# Antibody mutations against a DUF1827 family protein

The target was a DUF1827 family protein from Latilactobacillus.

Target sequence: MRLINITNSYHRLVTQQLATTKADYVSVYSLGKTTVLFTRSSKTREILLKNDKRHIQQAEIDFVLKELVDIDSTDDVEILNDGSLVEITIPTPSTTAS

Starting antibody Fv, numbered sequentially along each chain (H: heavy, L: light; target residues unprefixed): VH: EVQLLESGGGLVQPGGSLRLSCAASGFTLEGSTTMWVRQAPGKGLEWVSGILRRFGRPVYADSVKGRFTISRDNSKNTLYLQMNSLRAEDTAVYYCAYNQYDFDTGKRRDIWGQGTMVTVSS VL: DIQMTQSPSTLSASVGDRVTITCRASQSIYNYLAWYQQKPGKAPKLLIYKAKKLQSGVPSRFSGSGSGTEFTLTISSLQPDDFATYYCQQSFNLWTFGQGTKVEIK

This is the structural model for those sequences.
């Protein structure tokens, strides 16, 4: 599996997410036929996986957790999943300086 | 004090309709995961329907898909379940439930109503 | 749908006994498993979430273990207040409850 950054093709969605959320960073990826939206705020990082034609596979969830946020464990991860749409929420690491 | 209060249960004939309400007090339903869970007499818990946190997306168990509609009125802080084409097997106590994970504390807030009884019989 | 299978369905025990209830998922649910206690005529009460985390106000004699597909609820020393029905519930893909385990006085 391979993430391909397609953020530039989704400028309208990125602008909407920055305007309607407290996110300070938004990027979009393709993972095969699955679209991945990544947002970061001061408190949380969120990953949204969407596939209009099939359910999101476990391997896709595992892959984006590792590749985008370097997480091997679900201890601090909340997942909301209805099959074709998965939202993953992770705490943003603390920083002590700008 | 936080509460969920279900209402609207009763006796209805097969093929009939009924609308359940779940009023929240002491906390806000908007932007949260909320759900309906039922329990037939002498049986276990069965998840029926929910609203996912992001975008307020409704989801349904296969057993009720196409017959039941979940909705939330944020101005009234109330969750609804519209039940159509009712069958004898829909007879149950219906609970509403709120579940929210708080990343700041690592704790899960889990709130249930007292339930409302729906009886479907001829 | 993810199916949750509990065992045993019914368990007879005495006060002071160590009680173990198991729950098996039809596919991996990571650690998105909760344990609920329910007494007749009452709503379910959350005991354990994230497979192992004790809910606030729940006695420390309750503990959870497992991940992936196999999970266990343990009551280290059964008390009179613990005679109830216990349900596991997955929240990884929608929500599914196990069929329940009734803990009865021996």
């Amino acid at each position: 599996m391979r993430l391909i950054n397609i953020t530039n093709s989704y400028h309208r969605l990125v602008t909407q997410q920055l305007a309607t959320t407290k996110a300070d960073y938004v990027s979009v990826y393709s993972l095969g036929k699955t679209t991945v939206l990544f947002t970061r705020s001061s408190k949380t990082r969120e990953i949204l996986l969407k596939n209009d034609k099939r359910h999101i596979q476990q391997a896709e969830i595992d892959f984006v957790l590792k590749e985008l946020v370097d997480i091997d464990s679900t201890d601090d991860v909340e997942i909301l999943n209805d099959g074709s749409l998965v939202e993953i929420t992770i705490p943003t690491p603390s920083t002590t300086a700008s | 004090e936080v509460q969920l209060l279900e209402s609207g249960g009763g006796l209805v004939q097969p093929g009939g309709s009924l609308r359940l309400s779940c009023a929240a007090s002491g906390f806000t339903l908007e932007g949260s995961t909320t759900m309906w869970v039922r329990q037939a007499p002498g049986k276990g818990l069965e998840w029926v329907s929910g609203i996912l946190r992001r975008f307020g997306r409704p989801v349904y168990a296969d057993s009720v898909k196409g017959r039941f509609t979940i909705s939330r009125d944020n101005s009234k802080n109330t969750l609804y379940l519209q039940m159509n084409s009712l069958r004898a097997e829909d007879t149950a106590v219906y609970y509403c439930a709120y579940n929210q994970y708080d990343f700041d504390t690592g704790k899960r807030r889990d709130i249930w109503g007292q339930g409302t009884m729906v009886t479907v019989s001829s | 749908d993810i199916q949750m299978t509990q065992s045993p369905s019914t368990l007879s025990a005495s006060v002071g006994d160590r009680v173990t209830i198991t729950c098996r998922a039809s596919q991996s649910i990571y650690n998105y498993l909760a344990w609920y206690q329910q007494k007749p005529g009452k709503a379910p009460k959350l005991l354990i979430y994230k497979a192992k985390k004790l809910q606030s106000g729940v006695p420390s004699r309750f503990s959870g273990s497992g991940s992936g597909t196999e999970f266990t609820l343990t009551i280290s020393s059964l008390q009179p207040d613990d005679f109830a029905t216990y349900y596991c519930q997955q929240s990884f893909n929608l929500w599914t409850f196990g069929q329940g385990t009734k803990v009865e006085i021996k």

Nothing was tested at the bench, so all structures and binding effects are model predictions.

## 1. L:Y30I and L:Y32D

In CDR-L1, L:Y30 hydrogen-bonded to target Q58 and D62, while L:Y32 lay against T74, V77, E78 and I79. Predicted affinity fell relative to the starting design, which remained the running best. The model could not place this candidate reliably. Lost hydrogen bonds and a new carboxylate beside E78 were both plausible causes.

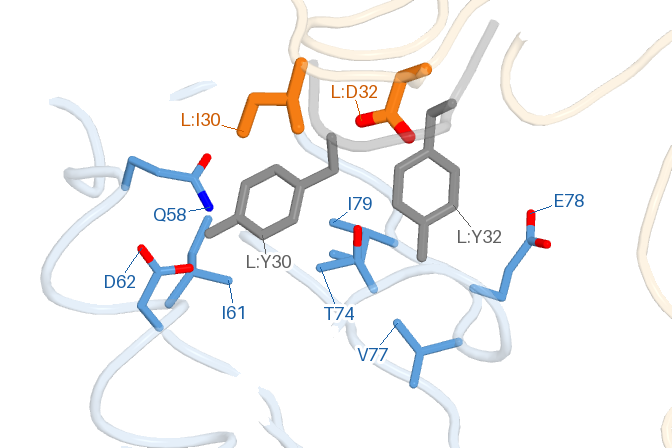
L:Y30I and L:Y32D near target Q58, D62 and V77–I79, with old side chains gray, new ones orange and target residues blue. Throughout, dashed lines are the polar contacts of just the one model drawn; the text goes by what most predictions agree on, which may be fewer bonds.

## 2. L:N31F and L:Y32F

L:N31 hydrogen-bonded to target T74 and D75, and L:Y32 to the backbone of V77 and E78. Computed binding went up, and both mutations were kept. L:F31 rested on I71 and V77, L:F32 covered V77–I79, and neighbouring L:Y30 reached L65. Burying this largely nonpolar patch probably outweighed the lost hydrogen bonds.

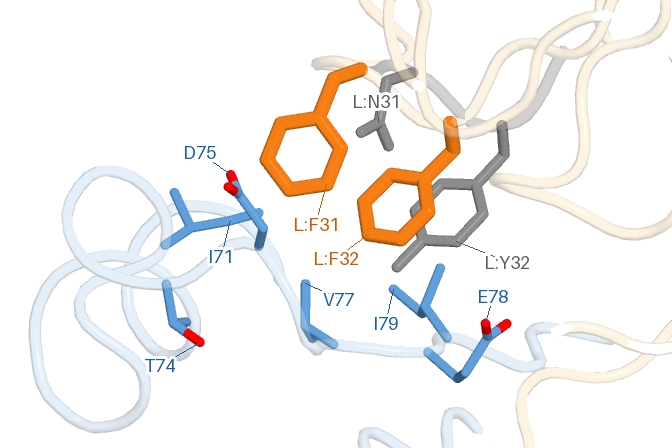
L:N31F and L:Y32F with target I71, T74, D75 and V77–I79.

## 3. L:N93K and L:L94N

In CDR-L3, L:N93 touched target N81, while L:L94 leaned on D82 and made a backbone hydrogen bond with N81. The candidate scored below the running best in predicted binding and was dropped. The N81 contacts survived, but L:N94 no longer touched D82, a possible cost of replacing leucine.

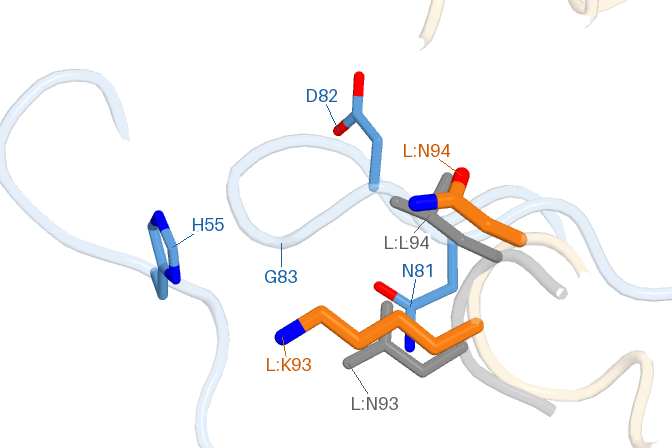
L:N93K and L:L94N beside target H55 and N81–G83.

## 4. L:N93D

This mutation made the amide beside target N81 a carboxylate. Predicted binding was sharply reduced, with no dependable pose, so L:N93 stayed. Repulsion from nearby D82 was a likely reason.

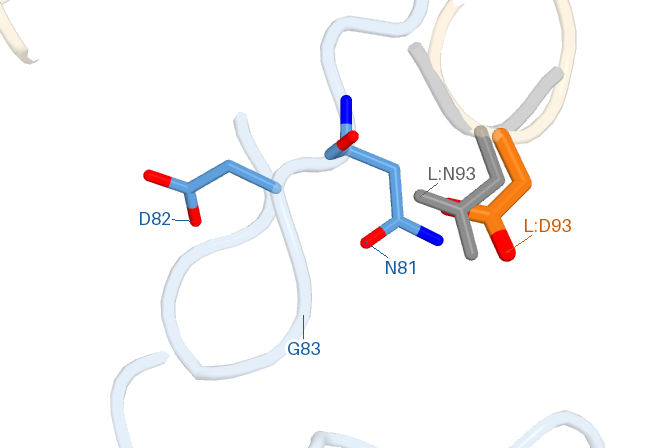
L:N93D near target N81, D82 and G83.

## 5. L:N93K

Here lysine replaced the asparagine against target N81, with L:L94 left intact. The modelled interface improved, giving a new running best. L:K93 still touched N81, and the backbone of L:F92 gained a hydrogen bond to it. Positive charge probably suited this acidic neighbourhood, although no salt bridge appeared. The result also implicated L:L94N in candidate 3's decline.

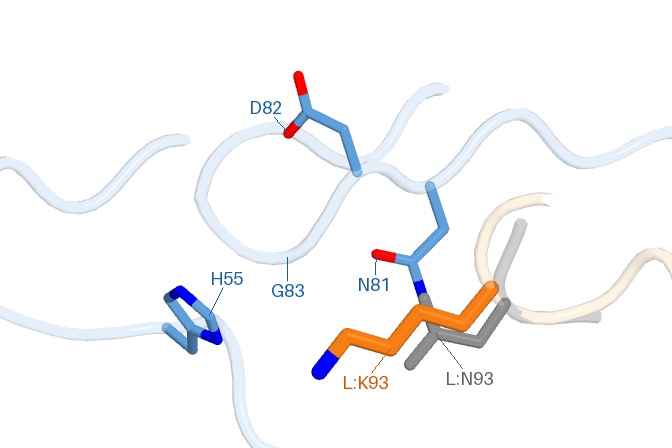
L:N93K with target H55 and N81–G83.

## 6. H:F103L and L:F32L

H:F103, in CDR-H3, nestled among target T44, D76, E78 and T89–P91, and L:F32 covered V77–I79. Predicted affinity fell steeply, and the candidate, lacking a reliable pose, was discarded. Leucine may have underfilled the broad H:F103 site, but the pair could not separate the two effects.

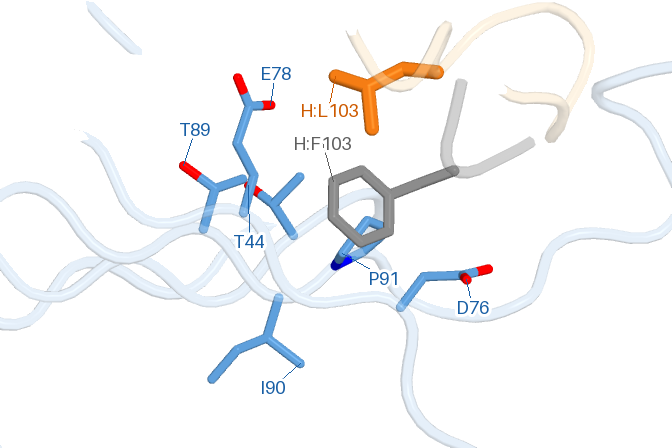
H:F103L amid target T44, D76, E78 and T89–P91.

## 7. H:R53N and H:Y101R

H:R53, in CDR-H2, formed salt bridges with target E46 and E87 and a hydrogen bond to T89. H:Y101, in CDR-H3, hydrogen-bonded to D76 and touched E78. Computed binding went far down, and neither mutation was kept. No trustworthy pose emerged. Asparagine lacked the reach and charge to bridge the glutamates, though H:Y101R may also have contributed.

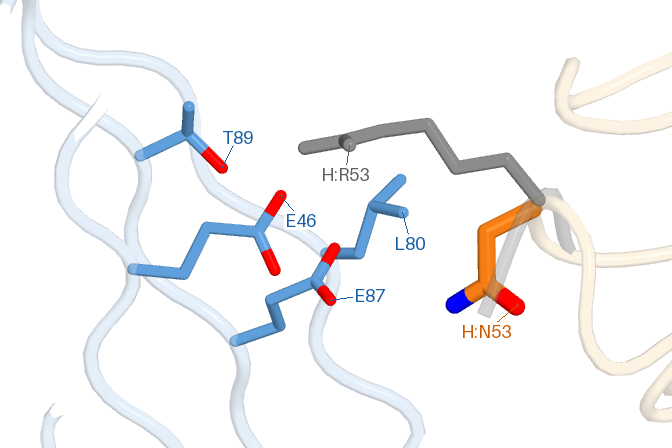
H:R53N, laid onto the earlier design's pose, near target E46, L80, E87 and T89.

## 8. H:Y101H and H:D104E

H:Y101 contacted target D76 and E78, and H:D104 formed a salt bridge with K43. Predicted binding was improved, and this pair was carried forward. H:H101 preserved the D76 hydrogen bond with a smaller ring, while H:E104 touched K43 without the salt bridge. Elsewhere, H:L52 met L80, L:F32 met I71, and L:K50 paired with D76. The gain may have come from this wider settling rather than either side chain directly.

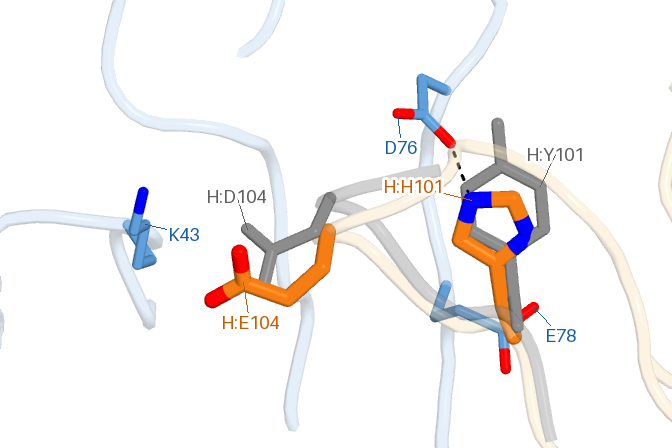
H:Y101H and H:D104E with target K43, D76 and E78.

## 9. H:L52I

H:L52, in CDR-H2, rested against target L80. With its isomer in place, the modelled interface deteriorated badly, so leucine was retained. H:I52 still touched L80, but CDR-L1 lost its contacts with L65 and I71 and gained others with Q58. Branching nearer the backbone may have shifted the whole antibody off that hydrophobic patch.

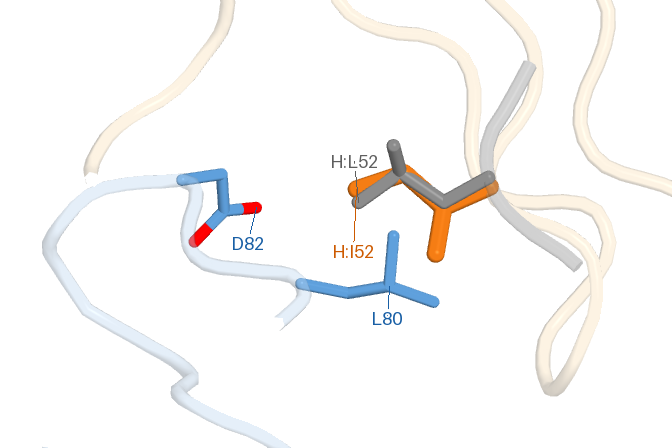
H:L52I beside target L80 and D82.

## 10. L:F32I

L:F32 now spanned target I71, V77 and I79. Predicted affinity fell far below that of the running best, which stood. L:I32 reached only I79, and the L:F92 hydrogen bond to N81 disappeared. Hydrophobicity alone was apparently insufficient when the side chain was short and β-branched.

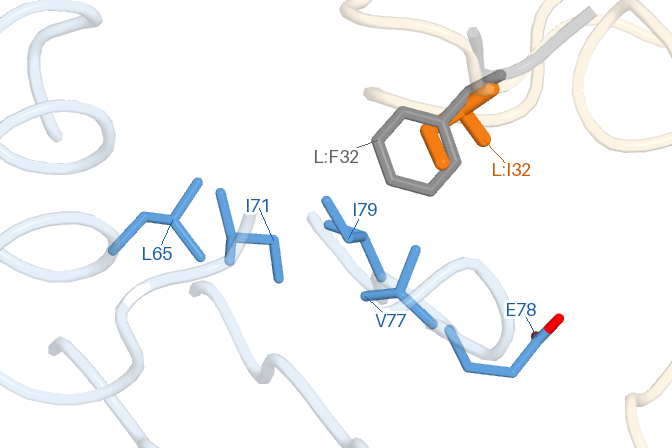
L:F32I with target L65, I71 and V77–I79.

## 11. H:F103Y and L:L94I

H:F103 occupied the site around target T44 and T89–P91, and L:L94 adjoined N81 and D82. Computed binding dropped heavily, and the pair was set aside. Both new residues kept the old contacts, and H:Y103 added hydrogen bonds to the backbone of D76 and T89. However, L:F32 lost I71 and L:F92 lost its bond to N81. These changes did not clearly explain so large a decline.

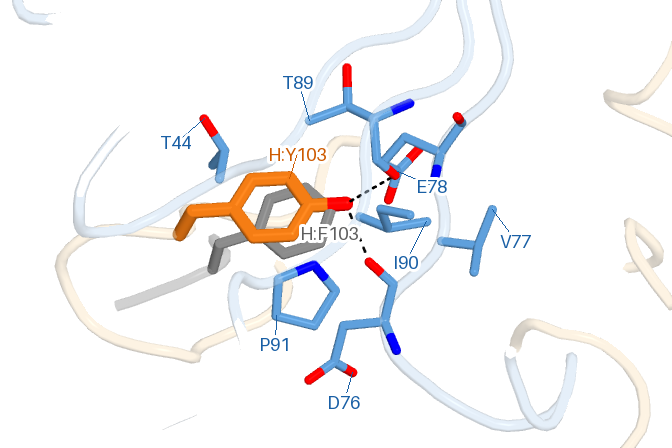
H:F103Y among target T44, D76–E78 and T89–P91.

## 12. H:F55Y and L:K50E

H:F55, in CDR-H2, touched target L85. L:K50, in CDR-L2, bonded to the D75 backbone and formed a salt bridge with D76. This candidate scored far below the running best in predicted binding and was not adopted. Its placement was uncertain. A glutamate facing the aspartates probably caused repulsion, although the added hydroxyl was not tested separately.

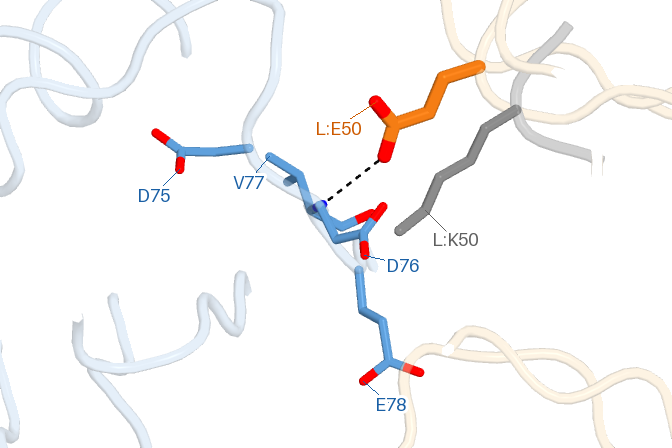
L:K50E facing target D75, D76, V77 and E78.

## 13. H:L52E and L:F32I

H:L52 lay on target L80, and L:F32 on I71, V77 and I79. Predicted binding was greatly reduced, leaving the running best unchanged. The model found no convincing arrangement. L:F32I had already been costly alone, so any further penalty from putting a charge against L80 remained uncertain.

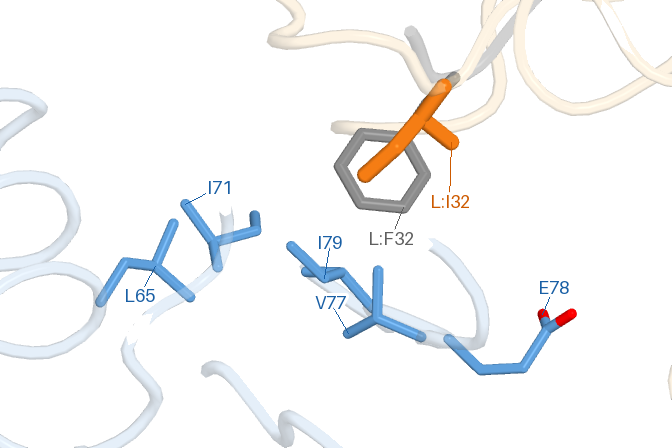
L:F32I near target L65, I71 and V77–I79.

## 14. H:R108Y and L:K50L

H:R108, in CDR-H3, formed a salt bridge with target E78, as L:K50 did with D76. Predicted affinity rose, and the candidate became the running best. H:Y108 made no lasting target contact, and L:L50 only grazed D75–V77. Meanwhile, H:R53 took over E78, H:F55 reached L48 and H:F103 reached V77, although H:L52 left L80. With L:K53 also pairing with D76, the removed charges may have been redundant, but neither mutation could be credited alone.

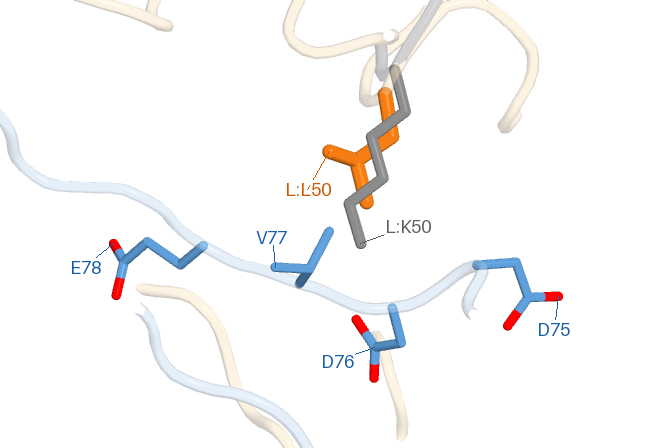
L:K50L beside target D75, D76, V77 and E78.

## 15. L:K53L and L:F92N

L:K53, in CDR-L2, bonded to the target D75 backbone and paired with D76. L:F92, in CDR-L3, lay against Q58, I61 and I79. The modelled interface deteriorated severely, and both mutations were rejected. No pose was credible. Losing the remaining lysine at D76, the ring over the isoleucines, or both could have been responsible.

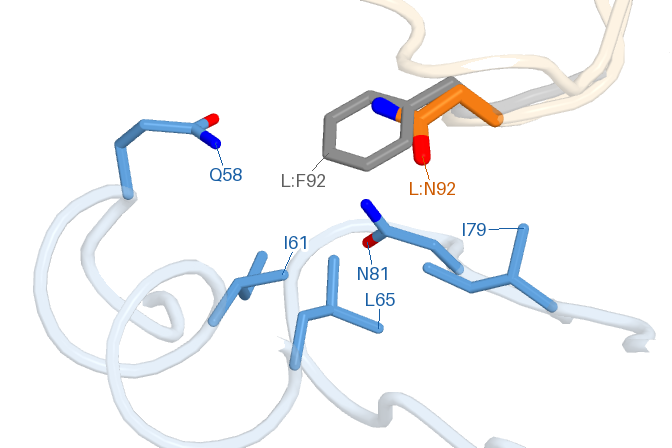
L:F92N, laid onto the earlier design's pose, near target Q58, I61, L65, I79 and N81.

## 16. L:F32L and L:K93H

L:F32 covered target V77–I79, and L:K93 touched N81. Predicted binding was essentially unchanged, so the running best was retained. L:L32 held V77 and I79, and L:H93 stayed against N81. The L:F92 hydrogen bond was lost, while L:K53 gained a salt bridge with D75. Leucine seemed to reach where isoleucine had not, which cast suspicion on H:F103L in candidate 6, although the backgrounds differed.

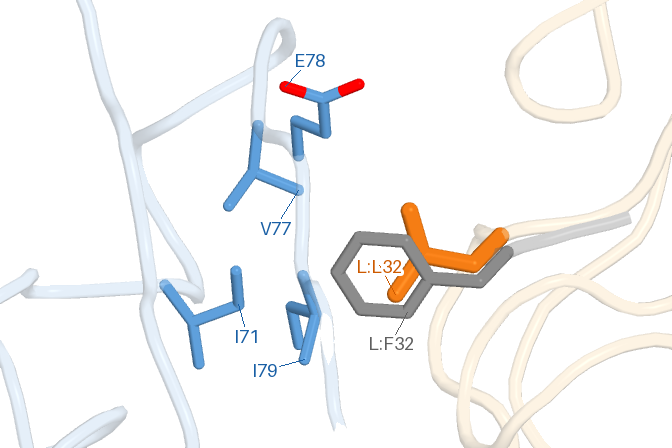
L:F32L with target I71 and V77–I79.

## The overall best design

Candidate 14 was best, with a confidently modelled interface and predicted binding far above the start. It carried H:Y101H, H:D104E, H:R108Y, L:N31F, L:Y32F, L:K50L and L:N93K.

Final sequence: VH: EVQLLESGGGLVQPGGSLRLSCAASGFTLEGSTTMWVRQAPGKGLEWVSGILRRFGRPVYADSVKGRFTISRDNSKNTLYLQMNSLRAEDTAVYYCAYNQHDFETGKYRDIWGQGTMVTVSS VL: DIQMTQSPSTLSASVGDRVTITCRASQSIYFFLAWYQQKPGKAPKLLIYLAKKLQSGVPSRFSGSGSGTEFTLTISSLQPDDFATYYCQQSFKLWTFGQGTKVEIK

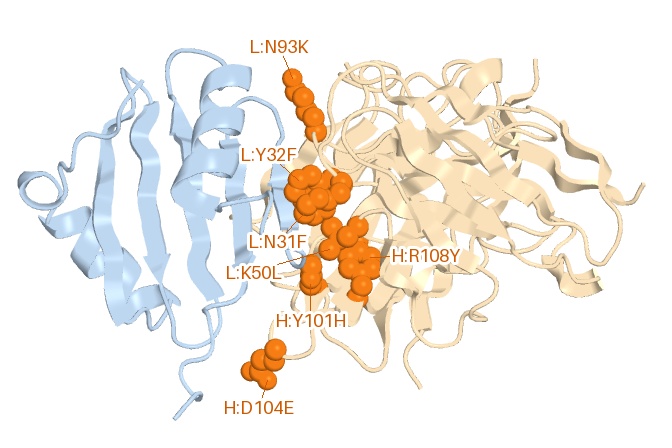
The whole final complex, with the target pale blue, the binder pale orange and side chains that differ from the start as orange spheres.

## What the predictions favored

The predictions favored broad nonpolar cover over target I61, L65, I71, V77 and I79, supplied by rings at L:30, L:31, L:32 and L:92. Leucine appeared tolerable at L:32, whereas isoleucine did not. H:F103 filled the site between T44 and P91, and H:F55 covered L48 and L85. Leucine was preferred at H:52 and L:94, the latter pairing its backbone with N81.

Around these patches, the acidic surface suited well-placed positive charges: H:R53 and H:R54 at the E46, E78 and E87 cluster, H:R57 at D82, L:K53 at D76, and L:K93 beside N81. H:H101 hydrogen-bonded to D76, and H:E104 paired with K43 in the final model.

The predictions argued against carboxylates near the target's acidic residues, most clearly at L:93 and probably at L:32 and L:50, and against treating isoleucine as interchangeable with leucine. Extra polar bonds were no guarantee of a gain, and some could be given up when nonpolar contact grew or another residue served the same partner.